# Side-chain replacements in a minibinder for ribosomal protein S16

The target is 30S ribosomal protein S16 from Streptococcus.

Target sequence: MIEIIYLNESKQEKLLTFPDFSELERAQHSCDISTPDYLKIVSLTINGQKIDYQGNYGDLYFFLLKEKHTFF

Starting binder sequence: SEEVRELTKMFKKKLARMKRKARKLRGRNRREAEGGIRDYEKVLEEFKGAKSYAEGMRLFRKLRRMWKRTMKLIVRRHREELRASN

Structure prediction before any mutation:
Amino acid sequence: MIEIIYLNESKQEKLLTFPDFSELERAQHSCDISTPDYLKIVSLTINGQKIDYQGNYGDLYFFLLKEKHTFF
Amino acid sequence: SEEVRELTKMFKKKLARMKRKARKLRGRNRREAEGGIRDYEKVLEEFKGAKSYAEGMRLFRKLRRMWKRTMKLIVRRHREELRASN
């Protein structure tokens, strides 16, 4: 379970979840451009473990791929 | 690096989709879309050879931006051409 809380353009916290890394990857491979890359990630939890990620949504997949063996 | 190889596969799939949609455009709209695709291809070749994490991240961001911009353009031009054909 991957749980992502980001701030939308109105500064409201929004929850985005994926059952596993494969589903997050499928979303990144898709044509969905609805979530802007610049939105700030305020919480990242992987399988119940809170991860100290200080970045935006657009950089998240690159970070997770680099850290894949650490978290998955 | 493994992340560069995986992301290259993803960007190649996006490239193929952009090309397929651009071929449906006519005239100036098609030439415009093909220009964006050529620019994306050049950056993708640079990304494949990235030598550092910082370079890889920079080019990843650039490719995502170029893809989103070009796809938005293609979709908009498709809609315009469909309306003009009615």

All structures and binding outcomes described here are computed predictions, not measurements.

## The rim of the interface and the target's I33 loop

The starting binder serves as the template until a mutant outranks it. The first replacement is E2F in binder helix 1, where the glutamate only grazes target H69. The mutant is predicted to bind far worse and has no reliable bound pose. So slight a contact does not explain a loss this large.

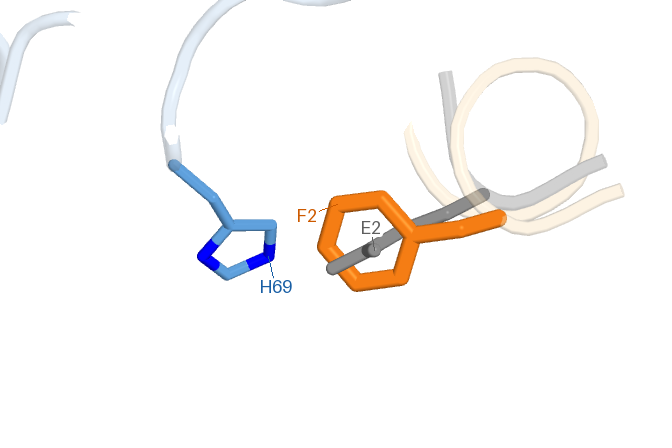
E2F beside target H69, with the old side chain in gray, the new one in orange and the target residue in blue. These views use one predicted model apiece and draw its polar contacts as dashes; some don't hold up in repeat predictions, and the text doesn't count them.

K68Y, in binder helix 3, replaces a lysine that rests on target I33 and forms a salt bridge with target D37. The predicted effect is negative, and the binder cannot be placed with confidence. A rigid, uncharged ring may suit this acidic loop less well than a flexible, positive side chain.

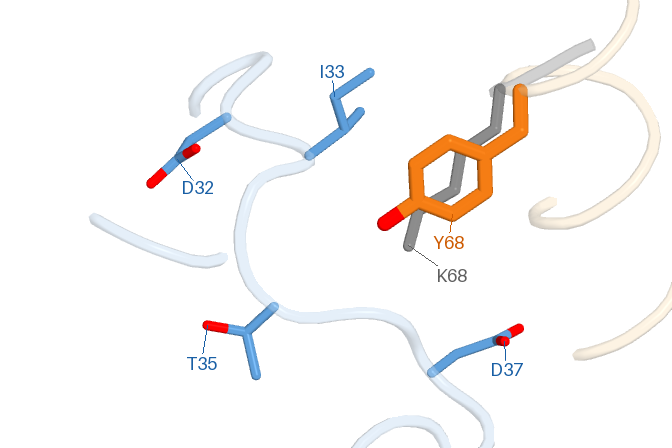
K68Y with target D32, I33, T35 and D37.

## The target's helices and the adjoining loop

Binder L7, in helix 1, lies against target Y61, F62 and L65, and L7Y puts a tyrosine there. This replacement is expected to reduce affinity. No dependable pose emerges, but a plausible reading is that the larger side chain crowds this hydrophobic patch.

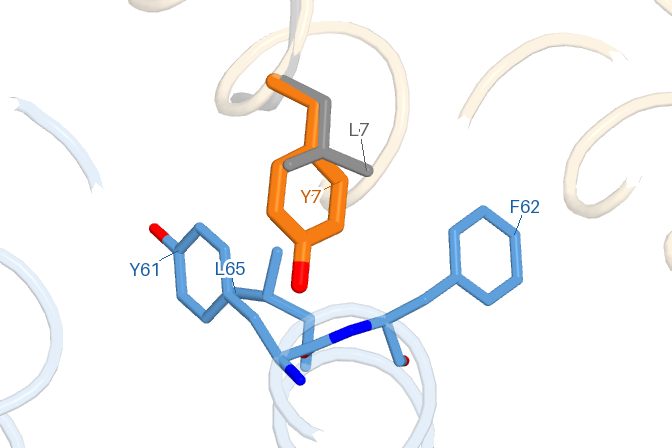
L7Y laid onto the template's pose, with target Y61, F62 and L65.

K68F returns to the binder lysine that meets target I33 and D37. The result is a predicted loss, with the binding geometry uncertain. Since phenylalanine and tyrosine both fare poorly, the likely cause is the ring or the missing charge, rather than the tyrosine hydroxyl.

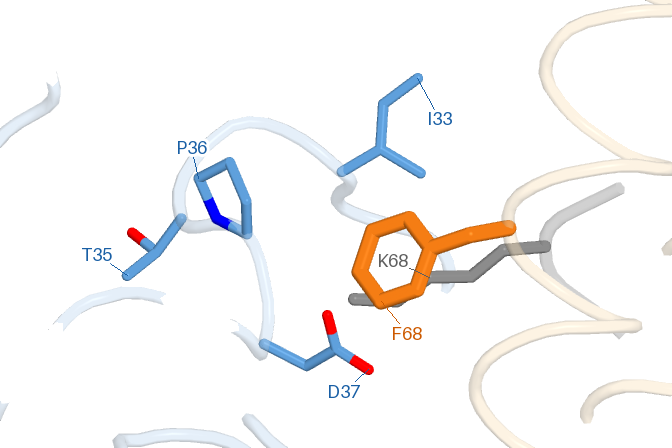
K68F with target I33, T35, P36 and D37.

M10E replaces a helix 1 methionine nestled among target Q28, H29 and Y61. The predicted loss is large, and no convincing complex forms. A carboxylate is costly to shield from water, and nearby target E25 may also repel it.

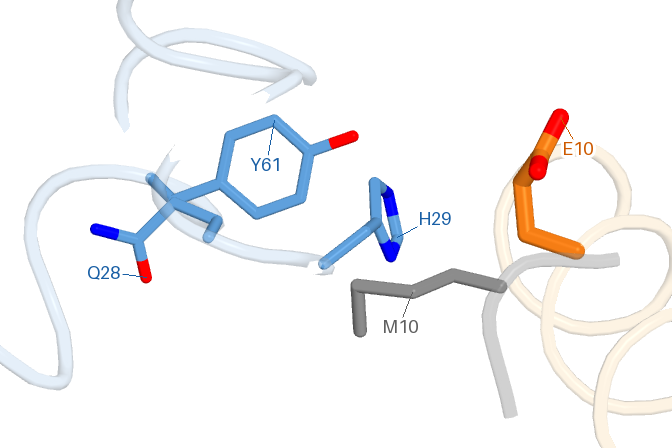
M10E with target Q28, H29 and Y61.

In binder helix 3, R61 leans on target D59 and forms a salt bridge with it. R61K exchanges one positive side chain for another. The mutant is predicted to bind much worse, with no settled pose. Charge alone appears insufficient: arginine's longer reach and its ability to donate paired hydrogen bonds probably matter here.

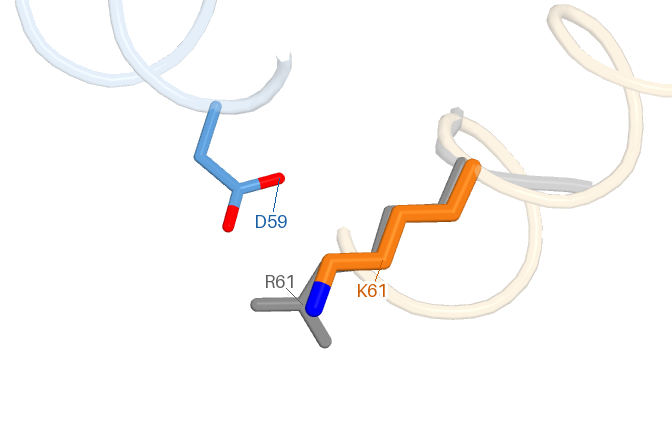
R61K with target D59.

F60H changes the neighboring binder residue, whose ring sits against target F62. Its predicted effect is negative. Without a trustworthy pose the cause is unclear, though histidine may give up phenylalanine's packing without placing its polar atoms near a partner.

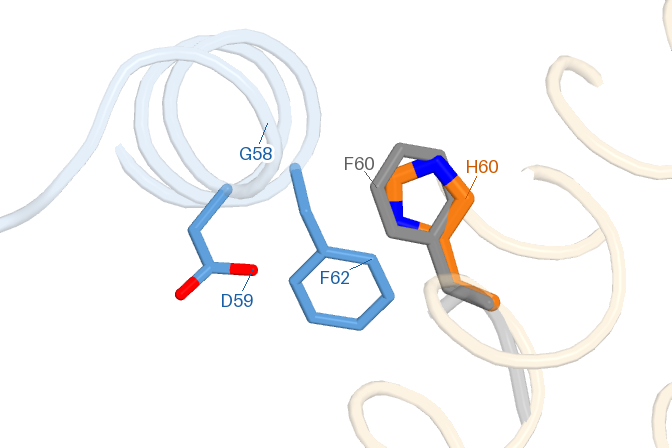
F60H laid onto the template's pose, with target G58, D59 and F62.

## A binder loop and the face of helix 1

K51R alters a binder loop residue that has no lasting contact with the target. Predicted binding is essentially unchanged, so the starting design remains the template. The arginine finds no steady partner either, which probably explains the indifference.

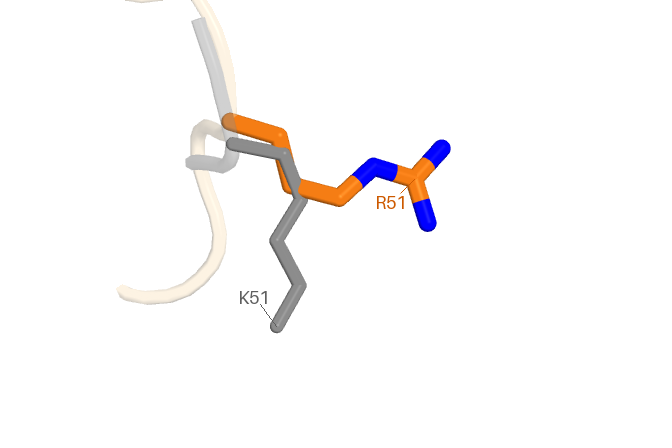
K51R, with no target residue near enough to be drawn.

L7A puts alanine in place of the binder leucine that touches target Y61, F62 and L65. The predicted gain is large, and this mutant becomes the template. A7 touches only target F62, but binder V4 now reaches that ring too, and binder E3 gains contact with target F62 and K66. Together with L7Y, this suggests that bulk at position 7 holds helix 1 away, while a small residue lets its first turn settle onto the target.

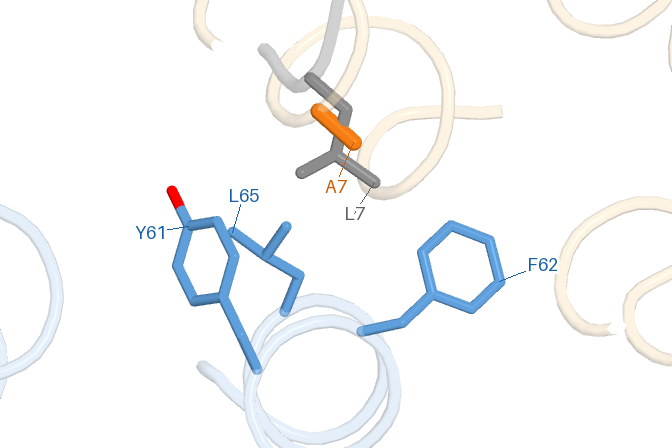
L7A with target Y61, F62 and L65.

On this template, M10S shortens the binder methionine that contacts target Q28, H29 and Y61. The predicted effect is neutral, and M10 stays. The serine makes a hydrogen bond to the backbone of target Q28, while binder K14 loses one to the backbone of target S30, so gains and losses may cancel. This tolerance hints that the trouble with M10E is its charge, although the templates differ.

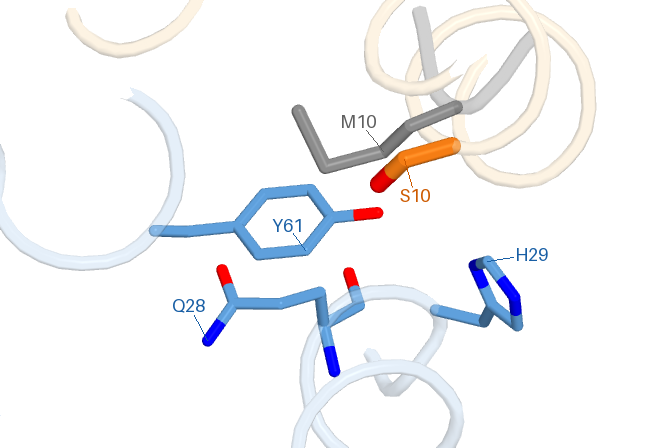
M10S with target Q28, H29 and Y61.

## Around target G58 and F62

F60N replaces the binder phenylalanine, which in the current template contacts both target Y61 and F62. The mutant is predicted to bind better and becomes the template, carrying L7A with it. N60 still touches target F62 and adds a hydrogen bond to the backbone of target G58, although binder K68 loses its salt bridge to target D37. The compact amide may reach that backbone with a geometry that histidine cannot match.

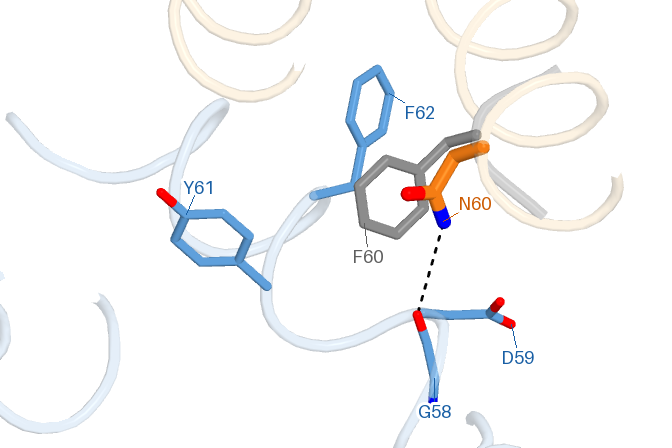
F60N with target G58, D59, Y61 and F62.

## Along the target's C31 to I33 stretch

M71A trims a helix 3 methionine that only brushes target I33. No real change in affinity is predicted, and the template is retained. The alanine is just as marginal a contact, so this side chain probably contributes little. Binder K68 regains its salt bridge to target D37 without evident benefit, suggesting that this bridge is not decisive.

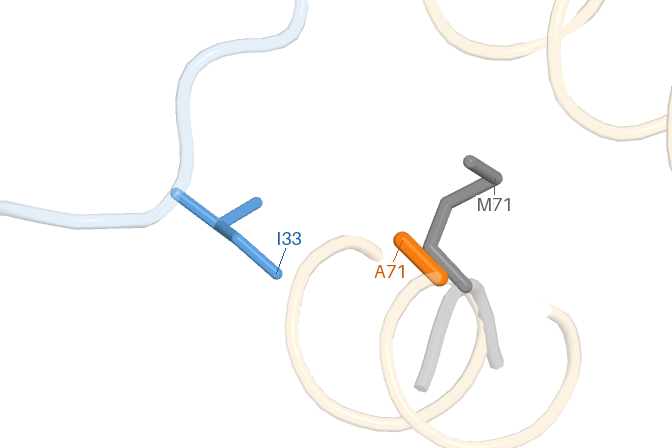
M71A with target I33.

Binder R17, in helix 1, rests against target C31, and R17W makes it a tryptophan. The mutant is predicted to bind about as well as the template and is not carried forward. It adopts a different pose, with W17 against target D37, Y38, N56, G58 and D59. The tie therefore compares different arrangements and does not show that tryptophan fits the original site.

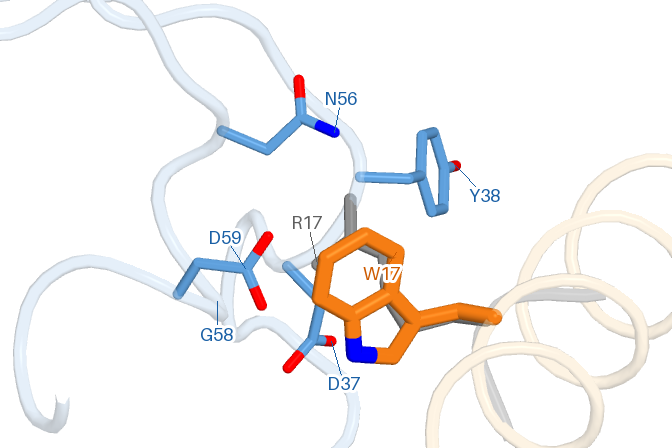
R17W with the old binder laid onto the new pose, showing target D37, Y38, N56, G58 and D59.

K72R replaces a helix 3 lysine that skims target I33. Expected affinity stays level, and the lysine is kept. Arginine makes the same glancing contact, apparently finding nothing more to hold.

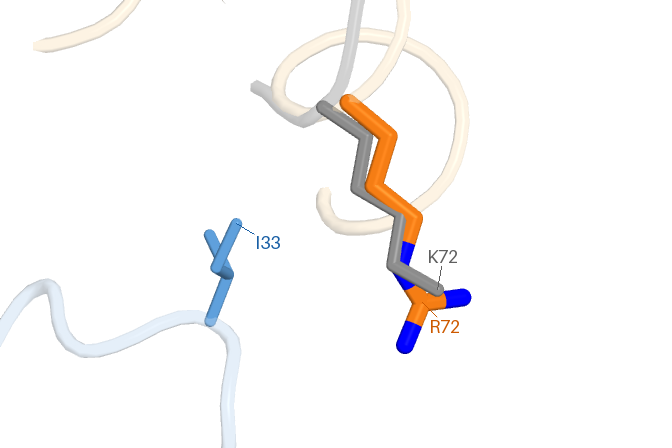
K72R with target I33.

W67Y changes the helix 3 tryptophan that lies across target C31, D32 and I33. It is expected to reduce affinity sharply. Tyrosine makes only faint contact with target S30, C31 and I33, and binder K14 loses its hydrogen bond to the backbone of target S30. The broad indole probably covers this loop in a way that a single ring cannot.

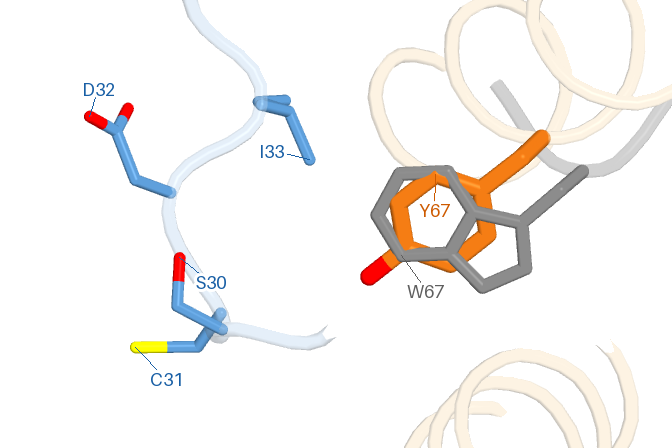
W67Y with target S30, C31, D32 and I33.

## Where binder helix 2 meets the target

F47Y adds a hydroxyl to a helix 2 phenylalanine that contacts target F62. The predicted effect is strongly negative, and the binder has no well-defined placement. The hydroxyl may lack room or a hydrogen-bond partner, disturbing either the interface or the binder's own packing.

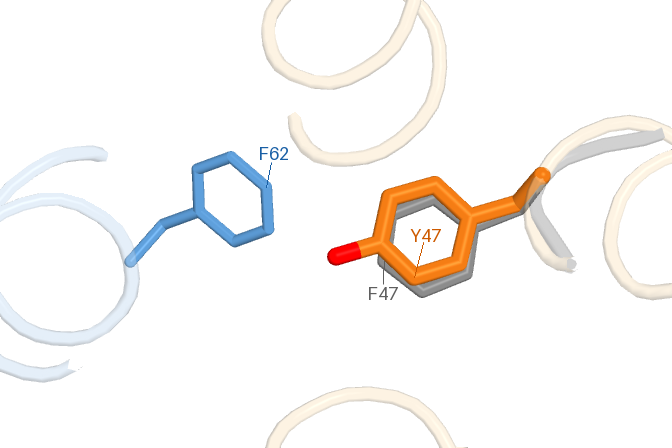
F47Y laid onto the template's pose, with target F62.

## The interface as a whole

The highest-ranked design carries L7A and F60N. It is predicted to bind far better than the starting binder, and its interface is modelled with confidence.

Final binder sequence: SEEVREATKMFKKKLARMKRKARKLRGRNRREAEGGIRDYEKVLEEFKGAKSYAEGMRLNRKLRRMWKRTMKLIVRRHREELRASN

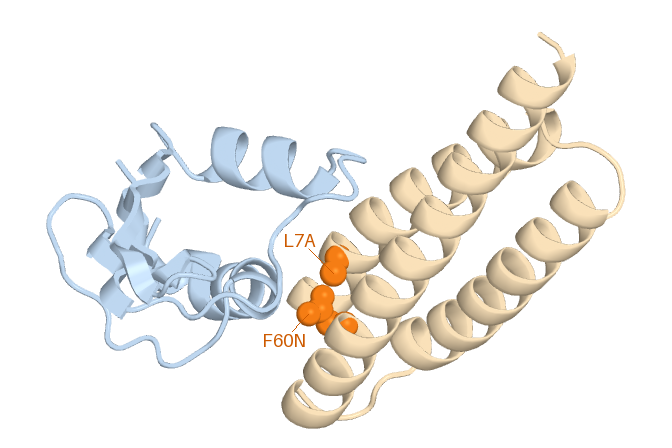
The final complex, with the target in pale blue, the binder in pale orange and the side chains from L7A and F60N as orange spheres.

The predictions favor a binder that surrounds target F62 without crowding it, here through binder E3, V4, A7, F47, Y53, M57 and N60. Among the residues tried, the preferences are a small alanine at position 7, phenylalanine at 47, and an asparagine at 60 that can bond to the backbone of target G58. Beside these, target D59 is better served by arginine than by lysine at binder position 61.

On the target's loop, the predictions favor a broad tryptophan at binder position 67 and lysine over an aromatic residue at 68. Binder K14 bonds to the backbone of target Q28 and S30, and binder R64 engages target Q28, D37 and G58, though no mutant tests either. Binder positions 10, 51, 71 and 72 each tolerate an alternative without predicted gain.

The binder replacements that the predictions disfavor are extra bulk at 7, a negative charge at 10, histidine at 60, phenylalanine at 2, rings at 68, and the seemingly conservative R61K, W67Y and F47Y.